Scientist: This site on a HAD family phosphatase from Aggregatilinea mixes exposed hydrocarbon with charged and amide side chains, spread over helices and loops. A binder has to cover the greasy parts while leaving the polar groups with partners or water.

The target is: MIKALILDFGGVIVRTEDYSPRLAWDRRLNLPPGSAERAVHGSEAWIQAQLGRLDDAAYWDAVAGALGLPPEQIPDFARDYFSGDRLNTELMDLVRGLRHERGLQTAILSNDRPQLAEKIRALGIEPLFDEIVISASLGVMKPNPRAYESVLAALHVAPEESVFVDDAPANIDGARVVGMHAIHFRENAGVRLGLESLLAEQGA

The starting nanobody is: EVQLVESGGGLVQAGGSLRLSCVASGIDINIYQQAWYRQPPGNERDWVATIAADFKLYADSVKGRFTVSRDNAKNTLYLQMNSLEPEDTATYYCWDHFGDIWGQGTLVTVSS

Here is the predicted structure of the unmutated complex.
Amino acid sequence: MIKALILDFGGVIVRTEDYSPRLAWDRRLNLPPGSAERAVHGSEAWIQAQLGRLDDAAYWDAVAGALGLPPEQIPDFARDYFSGDRLNTELMDLVRGLRHERGLQTAILSNDRPQLAEKIRALGIEPLFDEIVISASLGVMKPNPRAYESVLAALHVAPEESVFVDDAPANIDGARVVGMHAIHFRENAGVRLGLESLLAEQGA
Amino acid sequence: EVQLVESGGGLVQAGGSLRLSCVASGIDINIYQQAWYRQPPGNERDWVATIAADFKLYADSVKGRFTVSRDNAKNTLYLQMNSLEPEDTATYYCWDHFGDIWGQGTLVTVSS
Repeated sequence: MIKALILDFGGVIVRTEDYSPRLAWDRRLNLPPGSAERAVHGSEAWIQAQLGRLDDAAYWDAVAGALGLPPEQIPDFARDYFSGDRLNTELMDLVRGLRHERGLQTAILSNDRPQLAEKIRALGIEPLFDEIVISASLGVMKPNPRAYESVLAALHVAPEESVFVDDAPANIDGARVVGMHAIHFRENAGVRLGLESLLAEQGA
Repeated sequence: EVQLVESGGGLVQAGGSLRLSCVASGIDINIYQQAWYRQPPGNERDWVATIAADFKLYADSVKGRFTVSRDNAKNTLYLQMNSLEPEDTATYYCWDHFGDIWGQGTLVTVSS
């Protein structure tokens, strides 16, 4: 019996649809295209922050240092960097329906900084999730089995009672190793179809 | 320009060994996540191994025989393949999480 739906945040719940603000900062700083994105999401500082080994101030100081960004410009840079992100409202409507109509428990399992919790509240989607598990607060990240085991324990469900959705192939593979059902996210239709198939099996 | 280039494939007899390399350019391989996948002839792409900042993970079919590793100074991901079996015949691909990019693949053929 499927009892839980567990979603990745980045690339699933929130997707970057406009990269132009990031590219504009690359130009403003006289850096190659992609420099801002590499510093924020492709750096050792990002890895350490996702493991809870850098606090917010230390993380942004590292980003600023890598880019030659004056510290006083960090707030404007961060705001612009994330300004092209869009909430996947169709997927949130699906989650709401599954909770209401099917009684599924729902959770987020994300490799991110602790500040993600505030972003989730600001997006107004926190009530849609029974559990929010962030790698930095946990001290481990996907695809480490302990990350999945942690959210399963918080929901009080067995791995085979859950469906995990993530856009990263390696994270999907990690979920399957611990015995979860998994859907590799490419688009919302794939999630709907995959869930309908799994739920149909248990409803028969 | 971001690229991953696999090498080290070839023909090997069953029981033999190969070491595959994946050299990244235009992106720094970090300690976060890289993976090896393989596509047997006429089949879907299968996961082989993942290396992450704090963990290595292997498919059951290769556990104990294959080892994933990386050298950040050389910007290179490795797959050491020992005790090869004909069922390991496939095109092997590397993948990098940050760029969400794949290499072009390197063919491994294991003869009986």

Colleague: The structures and binding effects are all computed rather than measured, so they may be mistaken. Each mutant is compared with the template, the best design so far. Numbering runs sequentially along each chain, with no antibody scheme.

Scientist: Does changing the binder's Ile31 to Val and Phe98 to Leu impair binding?

Colleague: Yes, predicted binding is impaired. In the template, Ile31 rests on target Ile47, and Phe98 in CDR3 covers target Glu37, Arg38, His41 and Gly42. The mutant has no reliable placement, and neither substitution can be blamed alone.

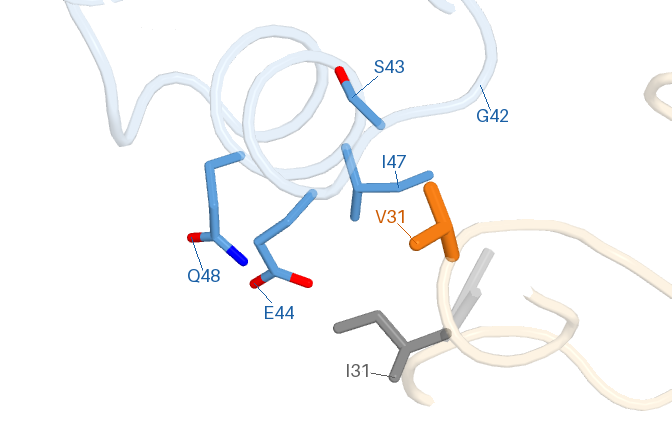
Ile31 to Val, with the old side chain gray, the new one orange, and target residues including Gly42 and Ile47 blue. Only one of the repeated predictions is pictured each time, with dashes for its possible hydrogen bonds; a bond that most other predictions lack is treated as absent in the text.

Scientist: Would the Tyr32 to Asn mutant bind less well than the template?

Colleague: No, about as well, by prediction. Tyr32 in CDR1 lies against target Ile47, Gln50 and Met141 and hydrogen-bonds to Asn111. Asn only grazes that patch, suggesting the ring is dispensable. The template stays.

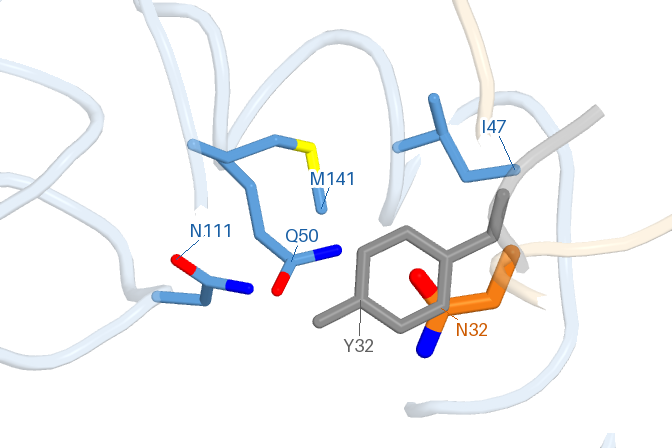
Tyr32 to Asn beside target Ile47, Gln50, Asn111 and Met141.

Scientist: Would adopting Leu57 to Phe with Phe98 to Val improve our hit?

Colleague: No, it is a large predicted setback. Leu57 in CDR2 ordinarily meets target Val177. With both it and Phe98 replaced, no dependable complex emerges, and their effects cannot be separated.

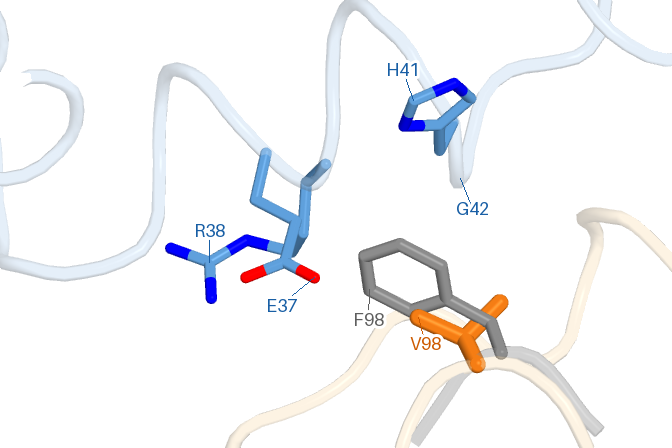
Phe98 to Val beside target Glu37, Arg38, His41 and Gly42.

Scientist: Does the Thr50 to Leu mutant hold on more tightly?

Colleague: Seemingly not; its modelled grip loosens sharply. Thr50 in CDR2 sits against target Ala170. Leu branches farther from the backbone and may fit poorly there, but the mutant's placement is too uncertain to tell.

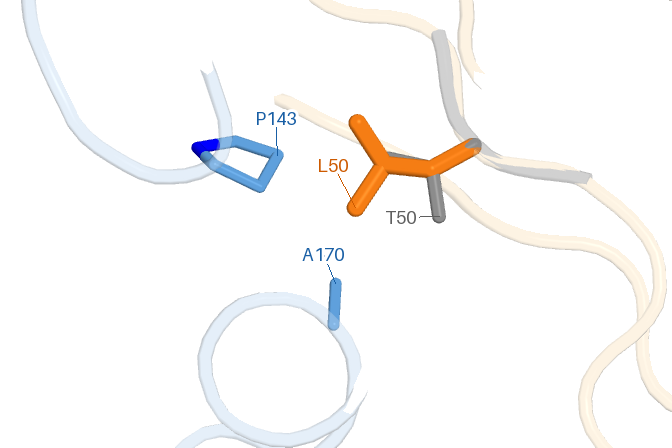
Thr50 to Leu, laid onto the template's pose, with target Pro143 and Ala170.

Scientist: Does Asp54 to His with Phe98 to Thr impair binding?

Colleague: Yes, severely, in the prediction. The pair removes the aromatic ring at 98 and the carboxylate that hydrogen-bonds to target Asn144. Either loss could matter, and no clear binding mode remains.

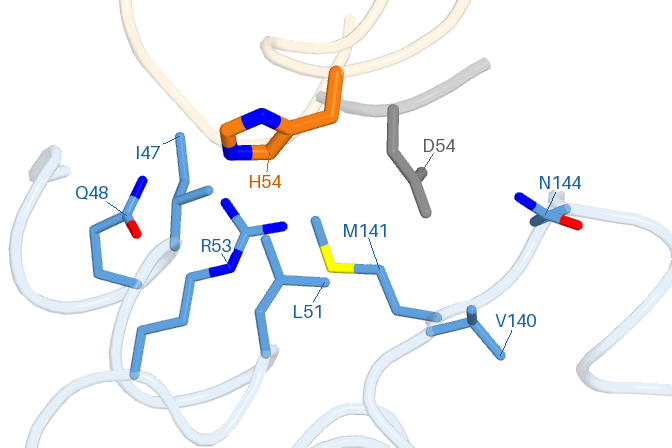
Asp54 to His near target Leu51, Arg53, Met141 and Asn144.

Scientist: Would Phe55 to His bind less well?

Colleague: No, it is expected to bind about as well. His lies on target Asn144 and Pro145 as Phe does, so either flat ring seems to serve. The template keeps Phe.

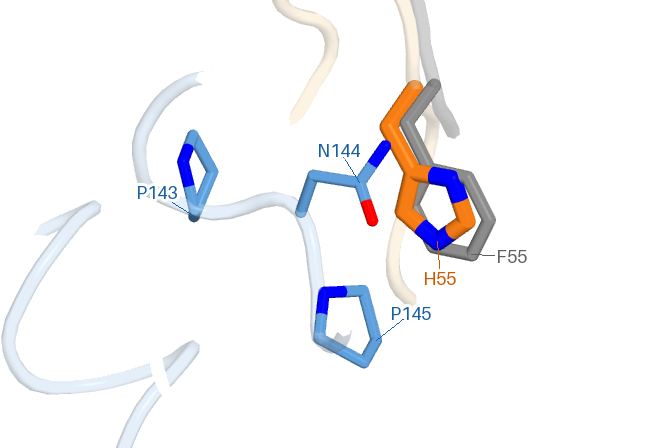
Phe55 to His beside target Pro143, Asn144 and Pro145.

Scientist: Would switching to Asp54 to Arg improve our hit?

Colleague: No, the computed setback is large. A long cation replaces the short anion partnering target Asn144, and the binder finds no convincing position. Charge, bulk or the lost hydrogen bond could be responsible.

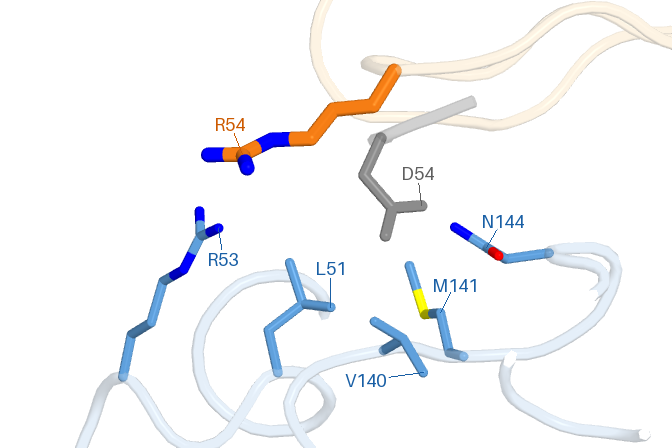
Asp54 to Arg near target Leu51, Arg53 and Asn144.

Scientist: Does Asn30 to Ser give a tighter hold?

Colleague: Seemingly not; the predicted grip is far looser. Asn30 leans on target Ile47. Ser may be too short to do so, though there is no trustworthy complex to check.

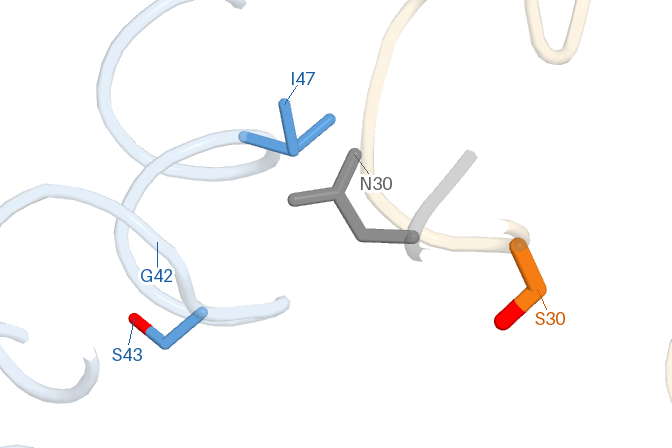
Asn30 to Ser beside target Gly42, Ser43 and Ile47.

Scientist: Does Tyr32 to Ser impair binding?

Colleague: Yes, modelled binding suffers, and the placement becomes uncertain. Since Asn is tolerated, perhaps Ser falls below the size needed to reach toward target Ile47.

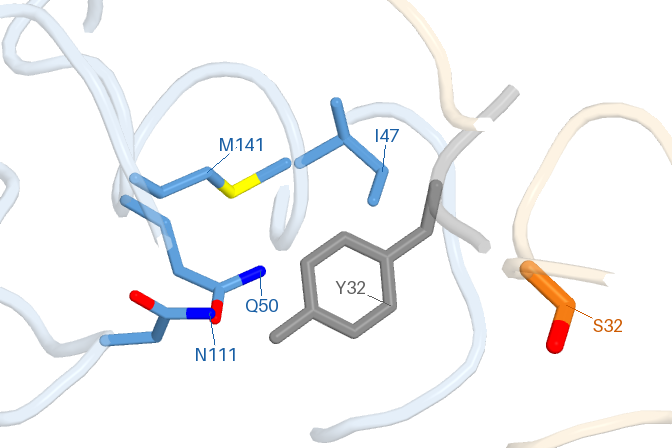
Tyr32 to Ser with target Ile47, Gln50, Asn111 and Met141.

Scientist: Would Tyr32 to Ile bind less well than the template?

Colleague: No, about as well, as computed. Ile only brushes target His41, Gly42 and Ile47, and cannot hydrogen-bond to Asn111. Hydrocarbon alone apparently adds nothing here, so the template is unchanged.

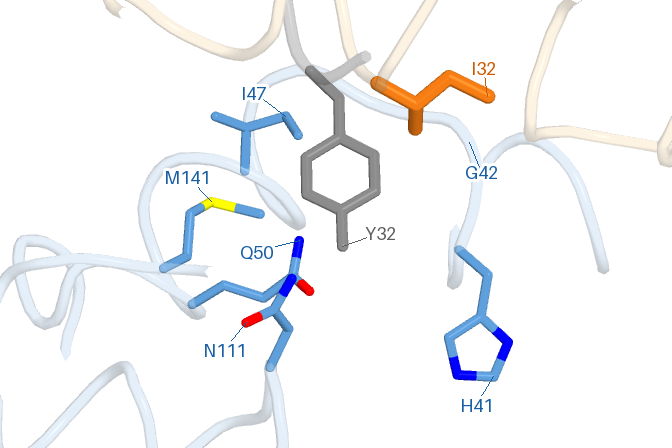
Tyr32 to Ile among target His41, Gly42, Ile47 and Met141.

Scientist: Would Asp28 to Ser with Gln33 to Asp improve our hit?

Colleague: No, it is a predicted setback. Position 28 makes no lasting contact either way. Gln33 touches target Pro143 and hydrogen-bonds to Asn171 and the Lys142 backbone, while the shorter Asp loses those bonds. That is the likelier cause, though it is not isolated.

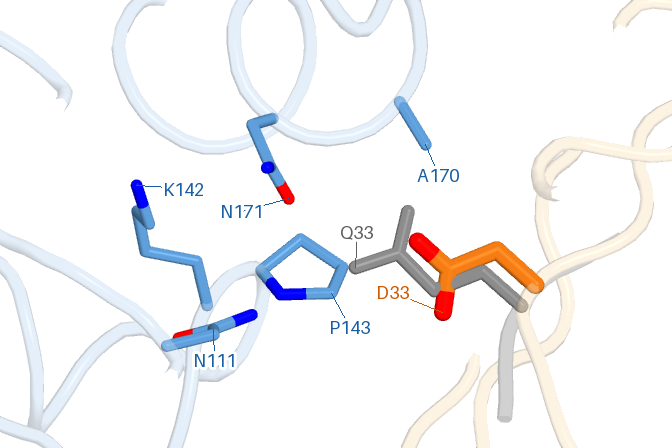
Gln33 to Asp beside target Lys142, Pro143, Ala170 and Asn171.

Scientist: Does Asp28 to Gln with Asp54 to Tyr hold on more tightly?

Colleague: Seemingly not; its modelled grip weakens greatly, with no settled pose. Losing Asp54's bond to target Asn144 would fit the other mutants there, but Gln28 may contribute.

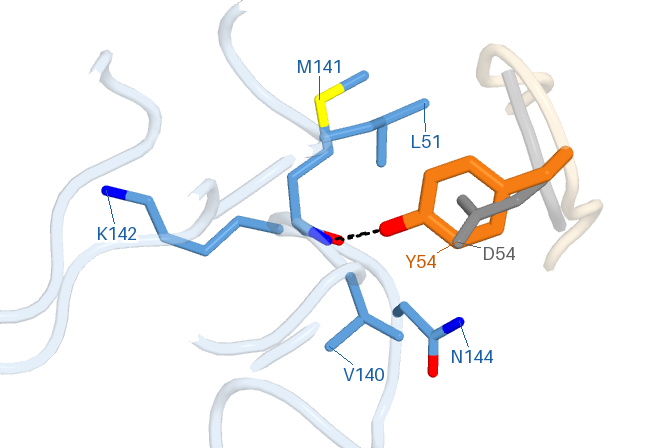
Asp54 to Tyr near target Leu51, Met141 and Asn144.

Scientist: Does Tyr32 to Glu impair binding?

Colleague: No, it improves predicted binding, and this becomes the template. Glu keeps the contact with target Ile47 while giving up Tyr's others. Its methylenes may cover Ile47 while its charge stays solvated. Binder Tyr37 also settles against target Asp173, but it does so in some neutral mutants too, so the contacts do not fully explain the gain.

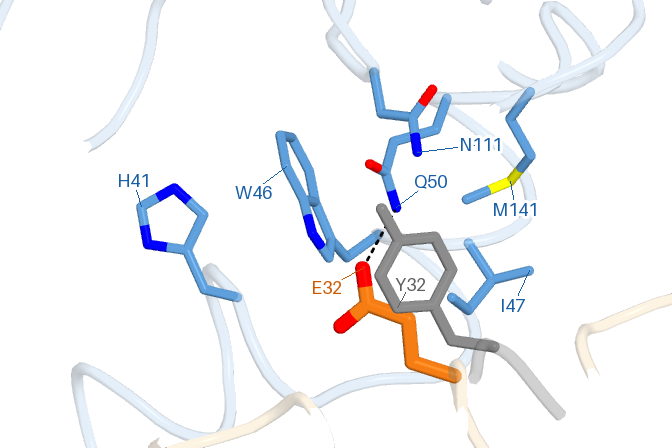
Tyr32 to Glu with target Ile47, Gln50, Asn111 and Met141.

Scientist: Would Ile31 to Val with Ala53 to Val bind less well than this template?

Colleague: No, it is predicted to bind better, and both are carried forward. Val31 keeps target Gly42 and Ile47 but drops Ser43 and Glu44. Val53 rests on Ile47, which Ala scarcely reaches. Binder Glu32 gains target Met141, while Gln33 loses its backbone bond. Better burial of Ile47 is plausible, but the credit belongs to the pair.

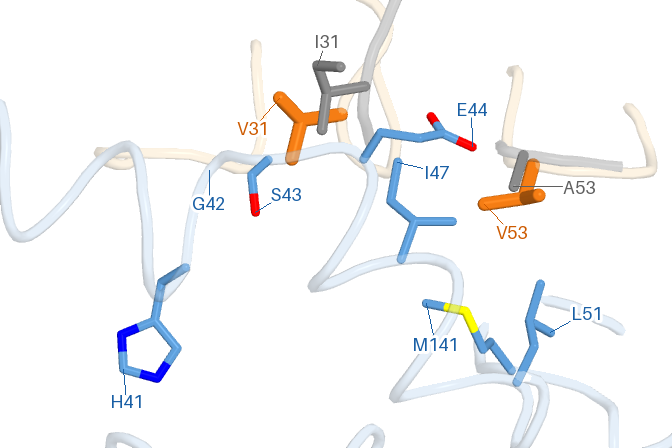
Ile31 to Val and Ala53 to Val with target Gly42, Ile47, Leu51 and Met141.

Scientist: Would adding Ala52 to Asn improve our hit?

Colleague: No, it is a major computed setback. Ala52 fits against target Pro143, whereas Asn merely skims Lys142 and Pro143, and binder Glu32 loses target Met141. A larger, polar group probably suits this spot poorly.

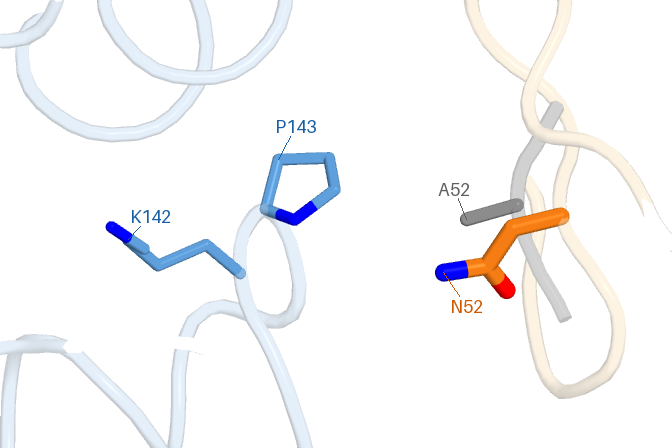
Ala52 to Asn beside target Lys142 and Pro143.

Scientist: Does the Asp100 to Lys mutant hold on more tightly?

Colleague: Seemingly not; its predicted grip is much looser. Asp100 hardly meets target Pro169, and Lys gains a salt bridge to target Asp167. But binder Val31 trades target Gly42 and Ile47 for Glu44, and Glu32 leaves Met141. The new ion pair may pull CDR1 out of position.

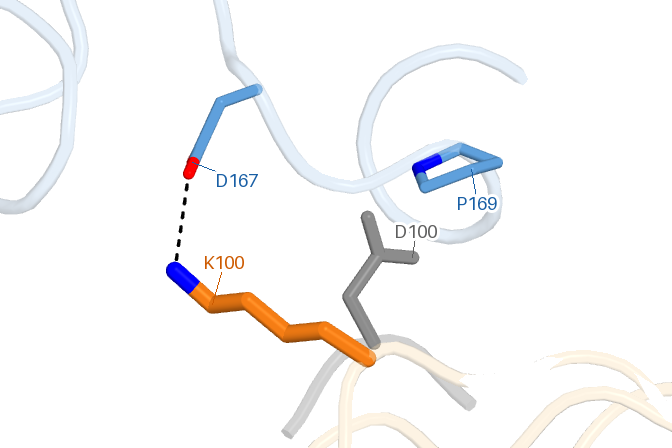
Asp100 to Lys with target Asp167 and Pro169.

Scientist: Does Thr50 to Ile impair binding?

Colleague: No, modelled binding improves, giving a new template. Thr50 by now only grazes target Pro143 and Ala170, while Ile sits against Ala170. The gain comes despite binder Ala52 leaving Pro143 and binder Asp46 nearing the like-charged target Asp173. Unlike Leu, Ile keeps Thr's beta branch, so shape may matter, although Leu's result comes from an earlier template.

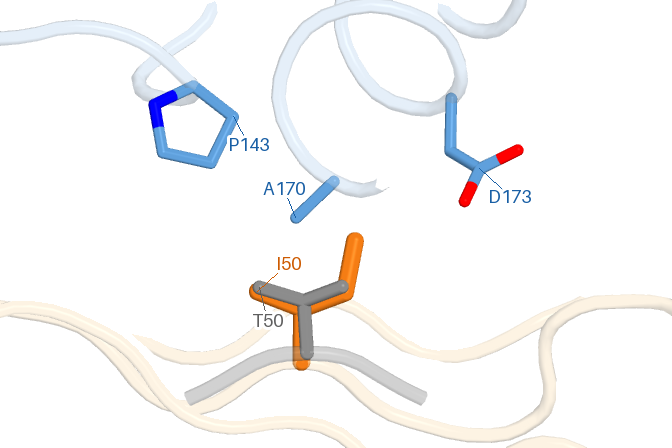
Thr50 to Ile beside target Pro143, Ala170 and Asp173.

Scientist: Which design is best overall?

Colleague: That one, which is predicted to bind far better than the start. It carries Ile31 to Val, Tyr32 to Glu, Thr50 to Ile and Ala53 to Val.

Its sequence is: EVQLVESGGGLVQAGGSLRLSCVASGIDINVEQQAWYRQPPGNERDWVAIIAVDFKLYADSVKGRFTVSRDNAKNTLYLQMNSLEPEDTATYYCWDHFGDIWGQGTLVTVSS

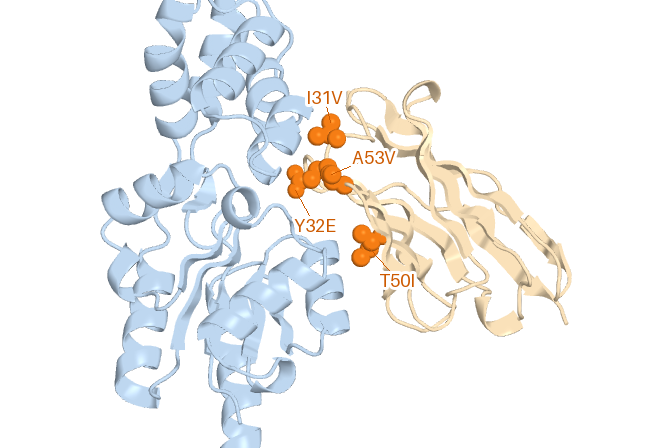
The final complex, with the target pale blue, the binder pale orange, and side chains that differ from the start as orange spheres.

Scientist: So what does this target want from a binder?

Colleague: The predictions favor surrounding target Ile47 with modest side chains: Val31, Val53 and Glu32, which also reaches target Met141. They favor beta-branched Ile50 on target Ala170, with Trp95 covering Ala170 and Pro169. Binder Gln33 hydrogen-bonds to target Asn171, and Tyr37 to target Asp173 and the Ala170 backbone.

Other binder rings complete the interface: Trp47 on target Asp173 and Val177, Phe or His at 55 by target Asn144, and Phe98 across the helix from Glu37 to Gly42. Every mutant replacing Phe98 fares worse, though each has a second substitution.

The predictions also favor keeping Asn30, a small Ala52, and Asp54, even though its hydrogen bond is not among the final contacts. They argue against Ser at 32, Leu at 50, and a Lys at 100 whose salt bridge comes with lost packing around target Ile47.